Target, the transcriptional regulator MraZ from an Alphaproteobacteria bacterium: MSLFLSTFVNRIDAKGRVSVPGAFRAALADRAAPGVSAGVVLMRSPVHAALEGFAPAMMDEIAARLDQFPLFSPEQDHLAAATFGECVALGFDAQGRIGLPAELAAHAQITDTVAFVGMGRKFQMWNPQRWSGQRDAASKAVKAQGLTLPKVP

Starting design, a 70-residue minibinder: SELGELIKETASYVRTEDEAKKAGWLVTLILIYYDPKGNASPEDRAQYEEAVAGLKAFLEELKAKAAAAQ

The two are predicted to dock like this:
């Protein structure tokens, strides 16, 4: 199963579309069911002004893994609904572009360029200048405190 | 399970739709790296542990809000 690796920066066009890097499209296609067009799922990151991206088949895995936990209460049902209700499924056009919804772009503070950051089983989309600052801050924190931080590709 | 209890406890402290959405996103990150078969790479295990720490931190925030509202 192909992984999302490396970092790529692409421009958003005048219609709000952005090319997903070819390596990431290949990884998404590798995860697609036979005969099903590849796509991508995006959601807002809970910890960064960024987006989380993954294969649609990962949603099926997430649902199956969640079903392993007994969800007996209205509160747990509400969390499940909130989880899946925040995900946006997007398809590629003939040039491998997605239309980035304005509310997602706003959350990530994305205007004209996007950094696509591979994270192995998922990727992230960032404002490129903010990604540079986040990478530098994470590097300094690990060095200064000896903490294990989320991986930066 | 310990993760199941964390999810259940967090759900019991959620009061608003924004809190439910954030909790749901944090659970999603945990489940991306969750491997009950024990085959996770060290890198995937580290990502899982960091995501679990994020949900625990959010639970502590919710508990603090609940205490301040009394």
């Amino acid at each position: 199963m192909s992984l999302f690796l490396s970092t790529f920066v692409n421009r958003i066009d005048a219609k709000g579309r952005v090319s997903v890097p070819g390596a990431f499209r290949a990884a998404l296609a590798d995860r697609a069911a036979p005969g099903v067009s590849a796509g991508v799922v995006l959601m807002r990151s809970p910890v960064h002004a960024a987006l989380e991206g993954f294969a649609p088949a990962m949603m099926d895995e997430i649902a199956a893994r969640l079903d392993q936990f007994p969800l007996f209460s209205p509160e747990q049902d509400h969390l499940a609904a909130a989880t899946f209700g925040e995900c946006v499924a997007l398809g590629f056009d003939a040039q491998g572009r997605i239309g980035l919804p304005a509310e997602l772009a706003a959350h990530a503070q994305i205007t004209d360029t996007v950094a696509f950051v591979g994270m192995g089983r998922k990727f992230q989309m960032w404002n490129p200048q903010r990604w540079s600052g986040q990478r530098d801050a994470a590097s300094k924190a690990v060095k200064a405190q000896g903490l294990t931080l989320p991986k930066v590709p | 399970s310990e993760l199941g209890e964390l999810i259940k406890e967090t759900a019991s402290y959620v009061r608003t739709e924004d809190e439910a959405k954030k909790a749901g996103w944090l659970v999603t990150l945990i489940l991306i790296y969750y491997d009950p078969k024990g085959n996770a790479s060290p890198e995937d295990r580290a990502q899982y542990e960091e995501a679990v720490a994020g949900l625990k931190a959010f639970l502590e925030e919710l508990k603090a809000k609940a205490a301040a509202a009394q």

The site on MraZ combines nonpolar side chains (M43, P46, F54, M58, I62, L66, F69 and L79) with charged ones (R44, E52, R65, E86, R121 and K122). The binder lays its second helix across this surface. Its first helix reaches target F69 and the stretch from E75 to L79, and its third forms a salt bridge from D44 to target R121. All structures and effects described here come from calculation, and none from experiment.

Each variant is built on the working design, the best one so far, and compared with it. Substitutions always refer to the binder.

K22L, in the second helix, leaves predicted affinity essentially unchanged. The lysine only grazes target P46, whereas leucine rests against the proline ring, and binder I7 and K8 also come into contact with target L71. These additions bring no clear benefit, and K22 stays.

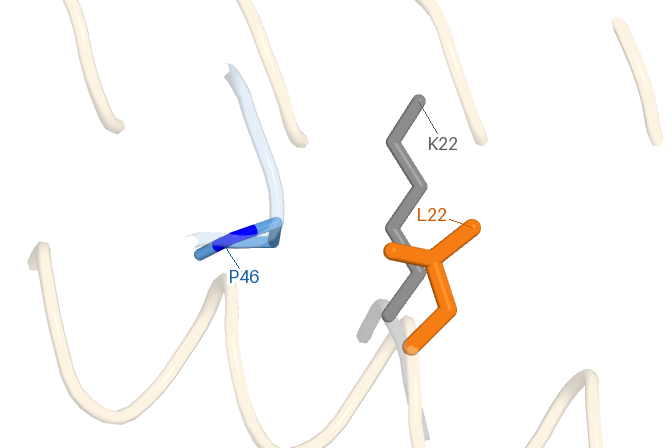
K22L beside target P46, with the old side chain in gray, the new one in orange and target residues in blue. Here and below, any dashes link polar atoms that lie close in one sampled model; a bond that most other predictions lack is treated as absent in the text.

E43Q is computed to be neutral. Neither glutamate nor glutamine at this third-helix position keeps a lasting contact with MraZ, which probably explains why removing the negative charge matters so little. The substitution is not kept.

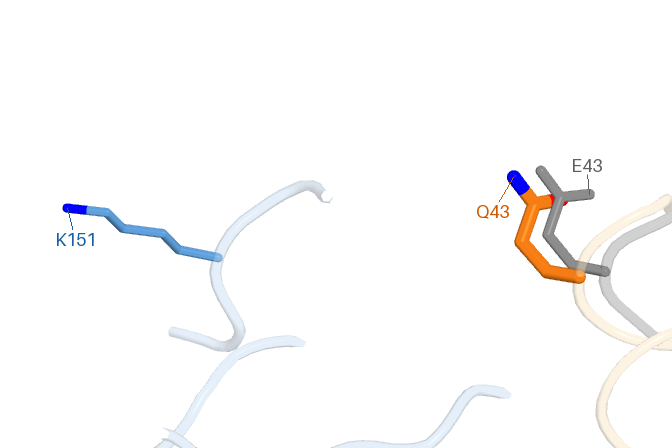
E43Q shown with target K151.

Q47R, a turn further along the third helix, is neither favored nor disfavored by the calculation. Glutamine brushes target M119, while arginine lies against it and hydrogen-bonds to its backbone. Meanwhile, binder T28 trades its contact with target M43 for one with T83. The new hydrogen bond yields no net gain, so the starting sequence remains the working design.

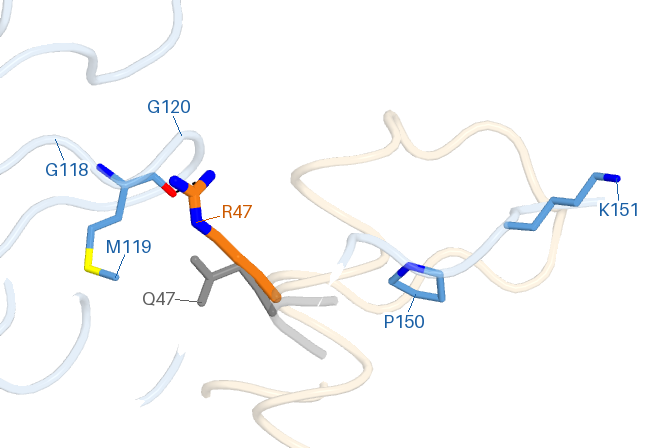
Q47R with target G118, M119, G120, P150 and K151.

G54F is computed to be favorable. Glycine has no side chain to offer from this part of the third helix, but phenylalanine reaches target V47, and binder I7 also picks up target L71. Covering the nonpolar valine is a plausible source of the gain, as is replacing a residue that tends to destabilize helices. G54F enters the working design.

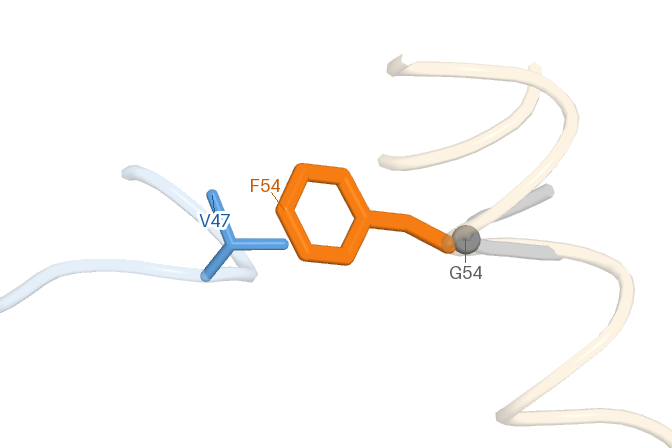
G54F next to target V47.

With K21H, in the second helix, predicted affinity decreases. Both residues lie against target A82 and E86, but only lysine forms a salt bridge with E86. Histidine is shorter and mostly uncharged at neutral pH, so the lost charge pair is the likely cost. K21 is retained.

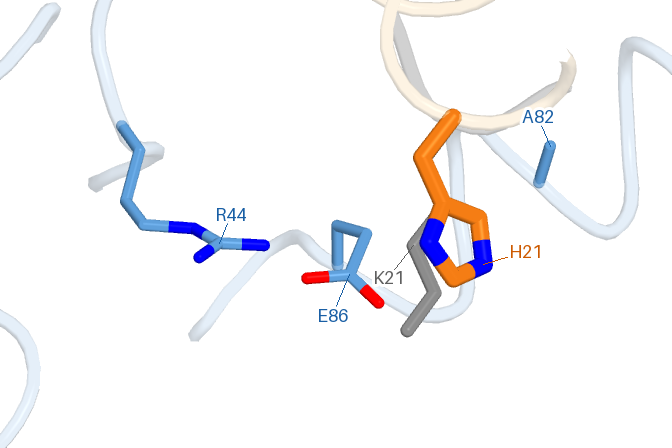
K21H among target R44, A82 and E86.

T28G gives a poorer predicted binder. From the middle of the second helix, threonine fits against target M43 and F54, while glycine makes only a glancing contact with target I62. The neighboring binder L29 loses target M43 as well. Removing the side chain probably leaves a gap over this nonpolar patch and may also loosen the helix. The variant is dropped.

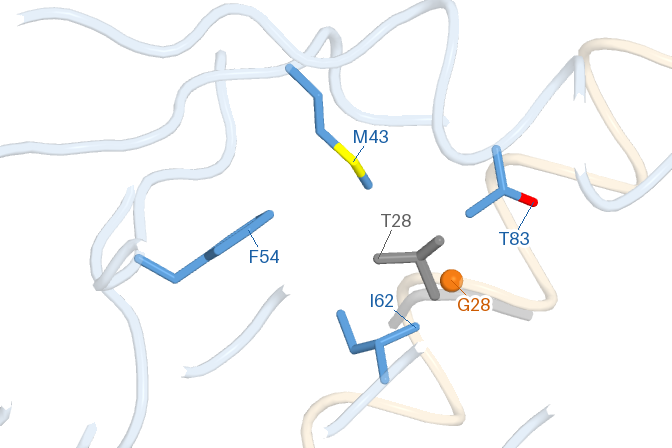
T28G surrounded by target M43, F54, I62 and T83.

Q47W is disfavored by the calculation. Tryptophan makes fuller contact with target M119 than glutamine does, but binder L29 again loses target M43. Arginine also reaches M119 and carries no penalty, so the difficulty may be the rigid bulk of the indole, which could disturb the fit of the second helix. Q47 stays.

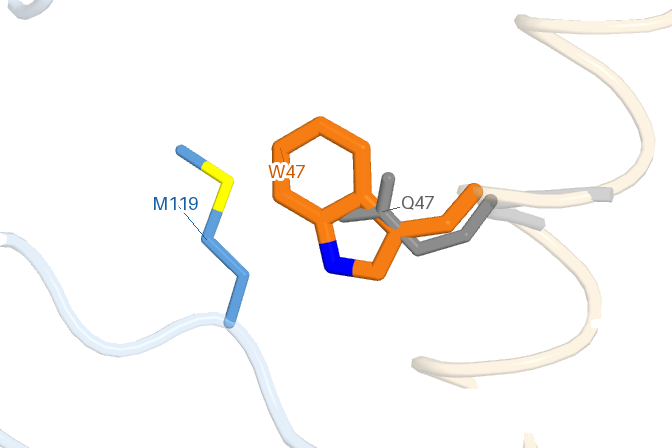
Q47W alongside target M119.

For L26K, predicted affinity decreases sharply. In the working design, this second-helix leucine sits against target P46. With lysine, the calculation cannot place the binder reliably, so there are no new contacts to interpret. A reasonable inference is that a charged group is poorly accommodated where a nonpolar side chain meets the proline. L26 is kept.

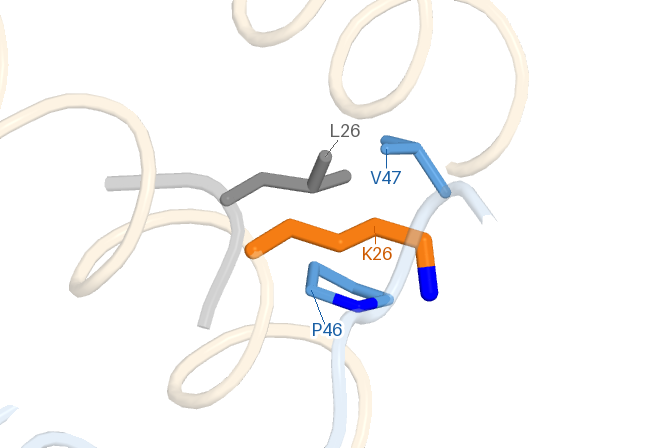
L26K with target P46 and V47.

S1Y, at the binder's N-terminus, is computed to be unfavorable. Serine just skims target F69, and tyrosine finds no persistent partner, despite having a ring that could in principle stack with phenylalanine. So small a change in contacts does little to explain the result. The working design is unchanged.

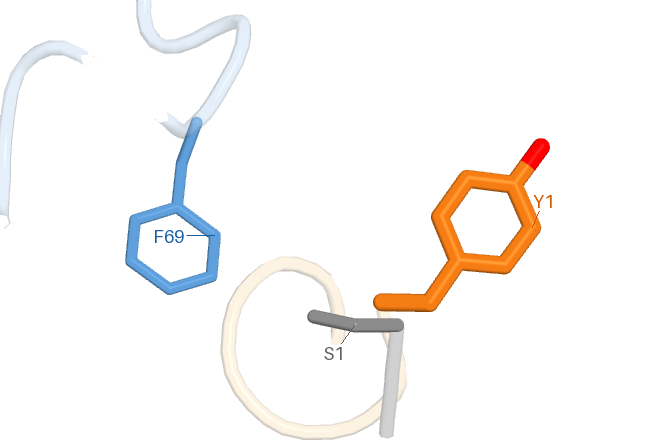
S1Y shown with target F69.

A23F makes no appreciable difference to predicted affinity. Alanine in the second helix hardly reaches target L79, whereas phenylalanine meets both L79 and F72. The pairing is chemically well matched and there appears to be room for the ring, but the contacts do not reveal why it earns nothing. A23 remains.

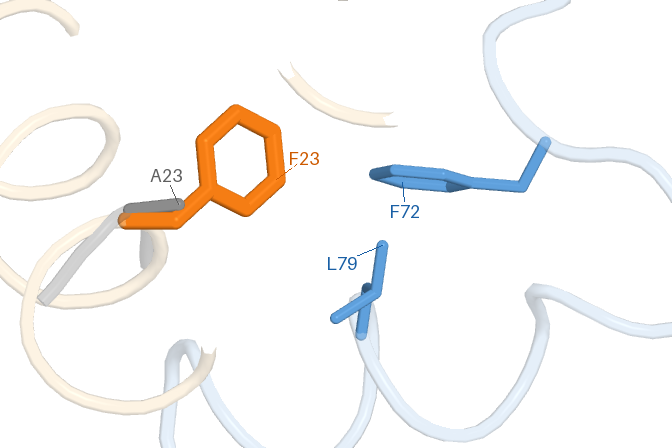
A23F beside target F72 and L79.

E17M, early in the second helix, is a comparable predicted binder. Although E17 hydrogen-bonds to target H78 in the starting model, it has only a marginal contact with that residue in the working design, and methionine holds no contact at all. The glutamate therefore seems to contribute little. The substitution is not carried forward.

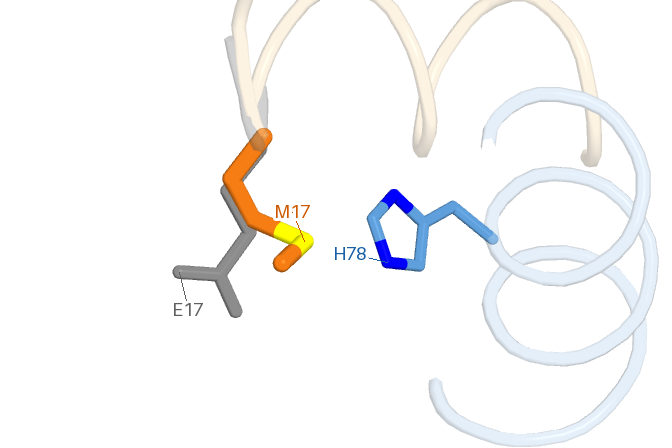
E17M near target H78.

F54L, in the binder's third helix, lowers predicted affinity. Leucine does not maintain the contact that phenylalanine makes with target V47. Binder I32 gains target R121, but binder L29 loses both M43 and E52 on the target. Nonpolar character alone is evidently insufficient here, and the loss may reflect the missing V47 contact along with the altered seating of L29. Binder F54 is retained.

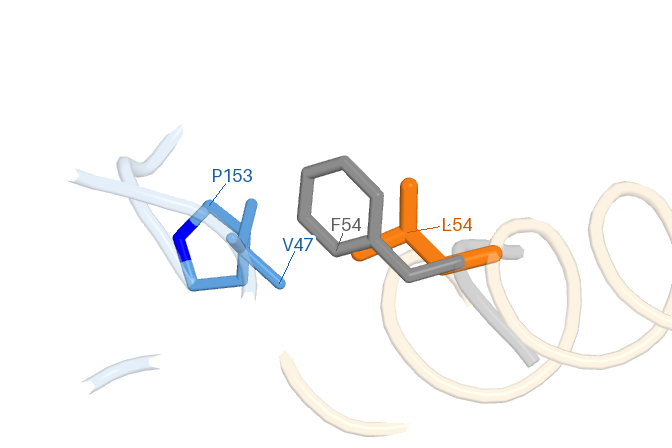
Binder F54L with target V47 and P153.

The calculation disfavors Y34T, in the loop after the second helix. Tyrosine lies against target R65 and F69. Threonine keeps R65 and adds a hydrogen bond to it, but gives up F69, and the binder shifts on the target. The backbone of binder I32 loses its hydrogen bond to target R65, and binder Y33 loses its bond to the backbone of target M119. Binder L29 also exchanges target K122 for V47. The tyrosine ring probably helps hold this end of the helix in position, and it stays.

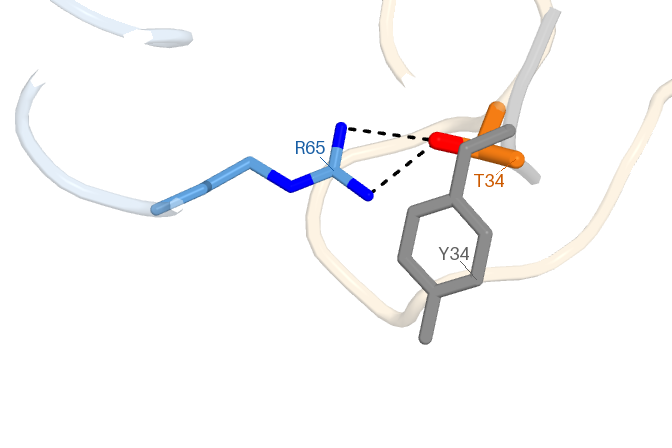
Y34T with target R65, the old binder laid onto the new pose.

A11M/T28I is a better predicted binder. In the first helix, alanine at position 11 contacts target E75, while methionine contacts the nonpolar L79. In the second helix, isoleucine at position 28 keeps the threonine's contacts with target M43 and F54 and extends to I62 and T83. The backbone hydrogen bond from binder G24 to target T83 is lost.

Isoleucine preserves the branched shape of threonine while replacing its hydroxyl with a larger hydrocarbon group, which should suit this patch and is consistent with the penalty for glycine. Methionine likewise has a well-matched partner in leucine. Since neither substitution is tested alone, the gain belongs to the pair, and both join G54F in the working design.

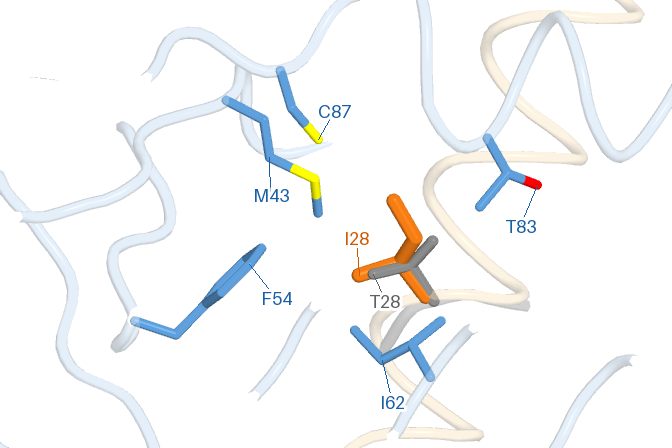
T28I, from the A11M/T28I variant, among target M43, F54, I62, T83 and C87.

With S1K, the computed effect is unfavorable. Like tyrosine, lysine gives up the faint contact between serine and target F69 and makes none of its own. Serine can cap the start of a helix, a role that neither replacement fills well, but this is conjecture and the contacts offer little explanation. S1 is kept.

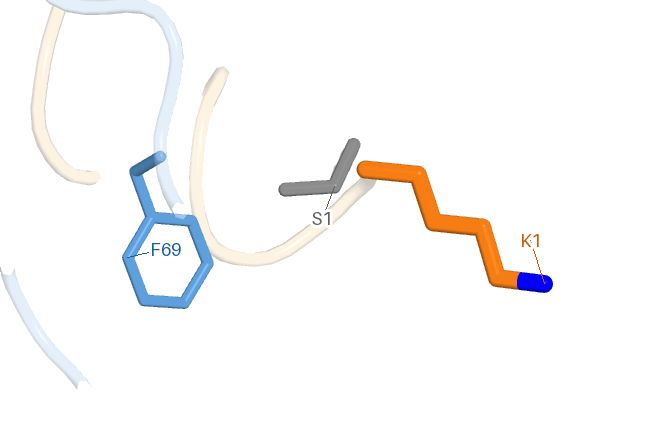
S1K shown with target F69.

Predicted affinity increases with W25M, in the second helix. Tryptophan and methionine touch the same target residues, M43, R44, P46 and E86, so a change of partners cannot account for the result. The slimmer, more flexible methionine may settle among them more easily than a rigid indole. W25M is added to the working design.

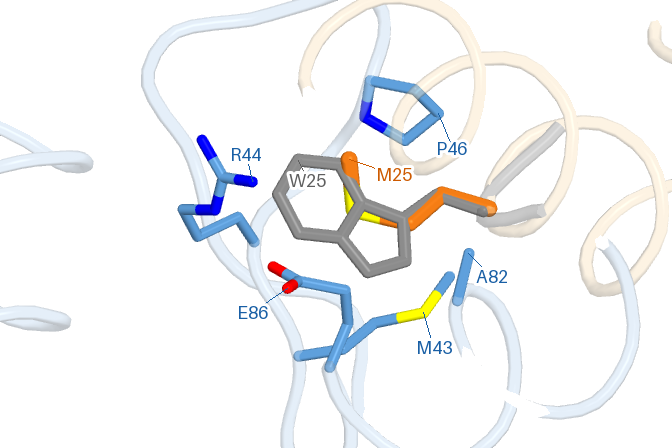
W25M among target M43, R44, P46, A82 and E86.

K21Y is a poorer predicted binder. Tyrosine stays in contact with target E86, lies against target R44, and hydrogen-bonds to R44, including its backbone, but it cannot form the salt bridge with E86. Nearby, binder M25 trades target R44 for T83, and binder I32 loses target R121. Histidine and tyrosine both give up the salt bridge and both are disfavored, which suggests that the positive charge is worth more than these new hydrogen bonds. K21 stays.

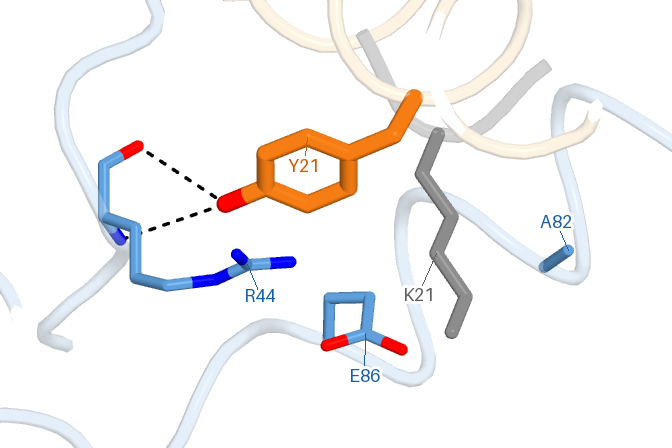
K21Y with target R44, A82 and E86.

Q47L has no clear effect on predicted affinity. Glutamine now lightly touches target M119 and V152, and leucine retains only the slight contact with M119. With glutamine, arginine and leucine all behaving alike, this seems to be a permissive position, with tryptophan the exception among those tried. The working design keeps Q47.

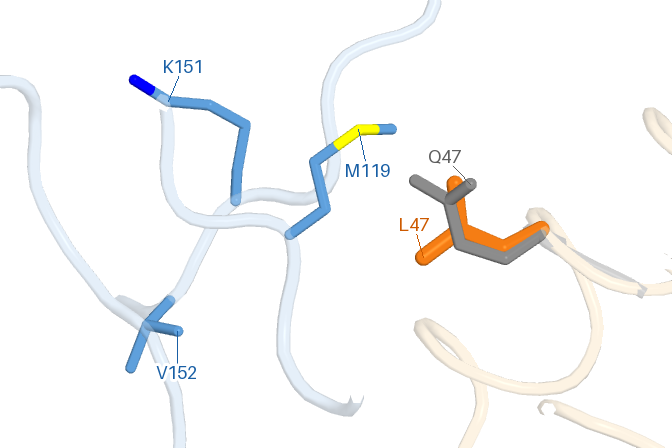
Q47L near target M119, K151 and V152.

F54N in the binder is computed to be about neutral. Asparagine, though smaller and polar, still lies against target V47. An aromatic ring is therefore not required, at least in the present working design. Across the variants at this position, the outcome tracks the V47 contact, which phenylalanine and asparagine make and glycine and leucine do not, although the latter two are assessed in earlier backgrounds. Phenylalanine is retained.

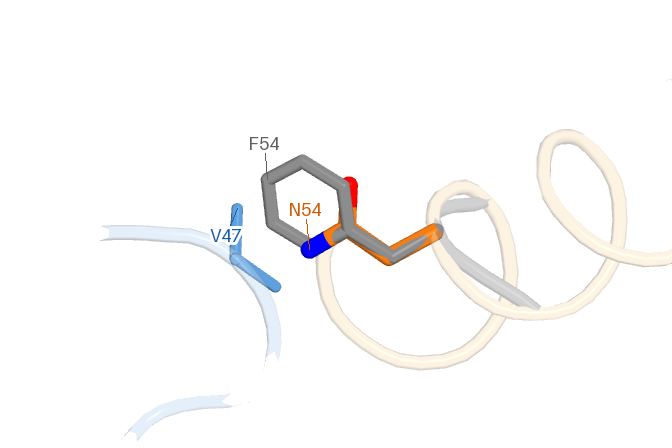
Binder F54N next to target V47.

The best design overall carries A11M/W25M/T28I/G54F. It is a much better predicted binder than the starting design, and its interface is modeled with confidence.

Final design: SELGELIKETMSYVRTEDEAKKAGMLVILILIYYDPKGNASPEDRAQYEEAVAFLKAFLEELKAKAAAAQ

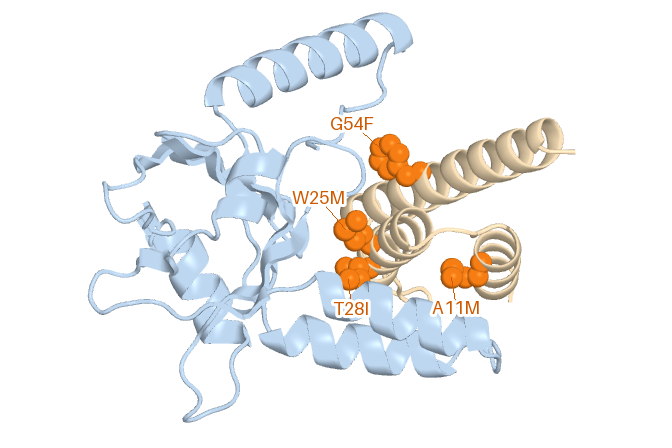
The whole final complex, with the target in pale blue, the binder in pale orange and the side chains that differ from the start as orange spheres.

Against this site on MraZ, the predictions favor a second helix with a closely fitted nonpolar face. On the binder, that means flexible methionine in preference to tryptophan at 25, leucine at 26 against target P46, and a side chain at 28 that covers target M43 and F54. Isoleucine at 28 is favored in combination with methionine at 11, which meets target L79. Binder L29, L31 and I32 complete this face, while binder Y33 and D44 engage the target around M119, R121 and K122, though none of these is tested by substitution.

Around that face, the calculations prefer lysine at binder position 21 to pair with target E86, tyrosine at 34 to span target R65 and F69, and a residue at 54 that reaches target V47, whether phenylalanine or asparagine. They argue most strongly against lysine at 26, and also against glycine at 28, threonine at 34, tryptophan at 47, leucine at 54, and replacing K21 or S1 with the residues tried. Binder positions 17, 22, 23 and 43 tolerate the substitutions made there, but the added contacts at 22, 23 and 47 bring no gain in predicted affinity.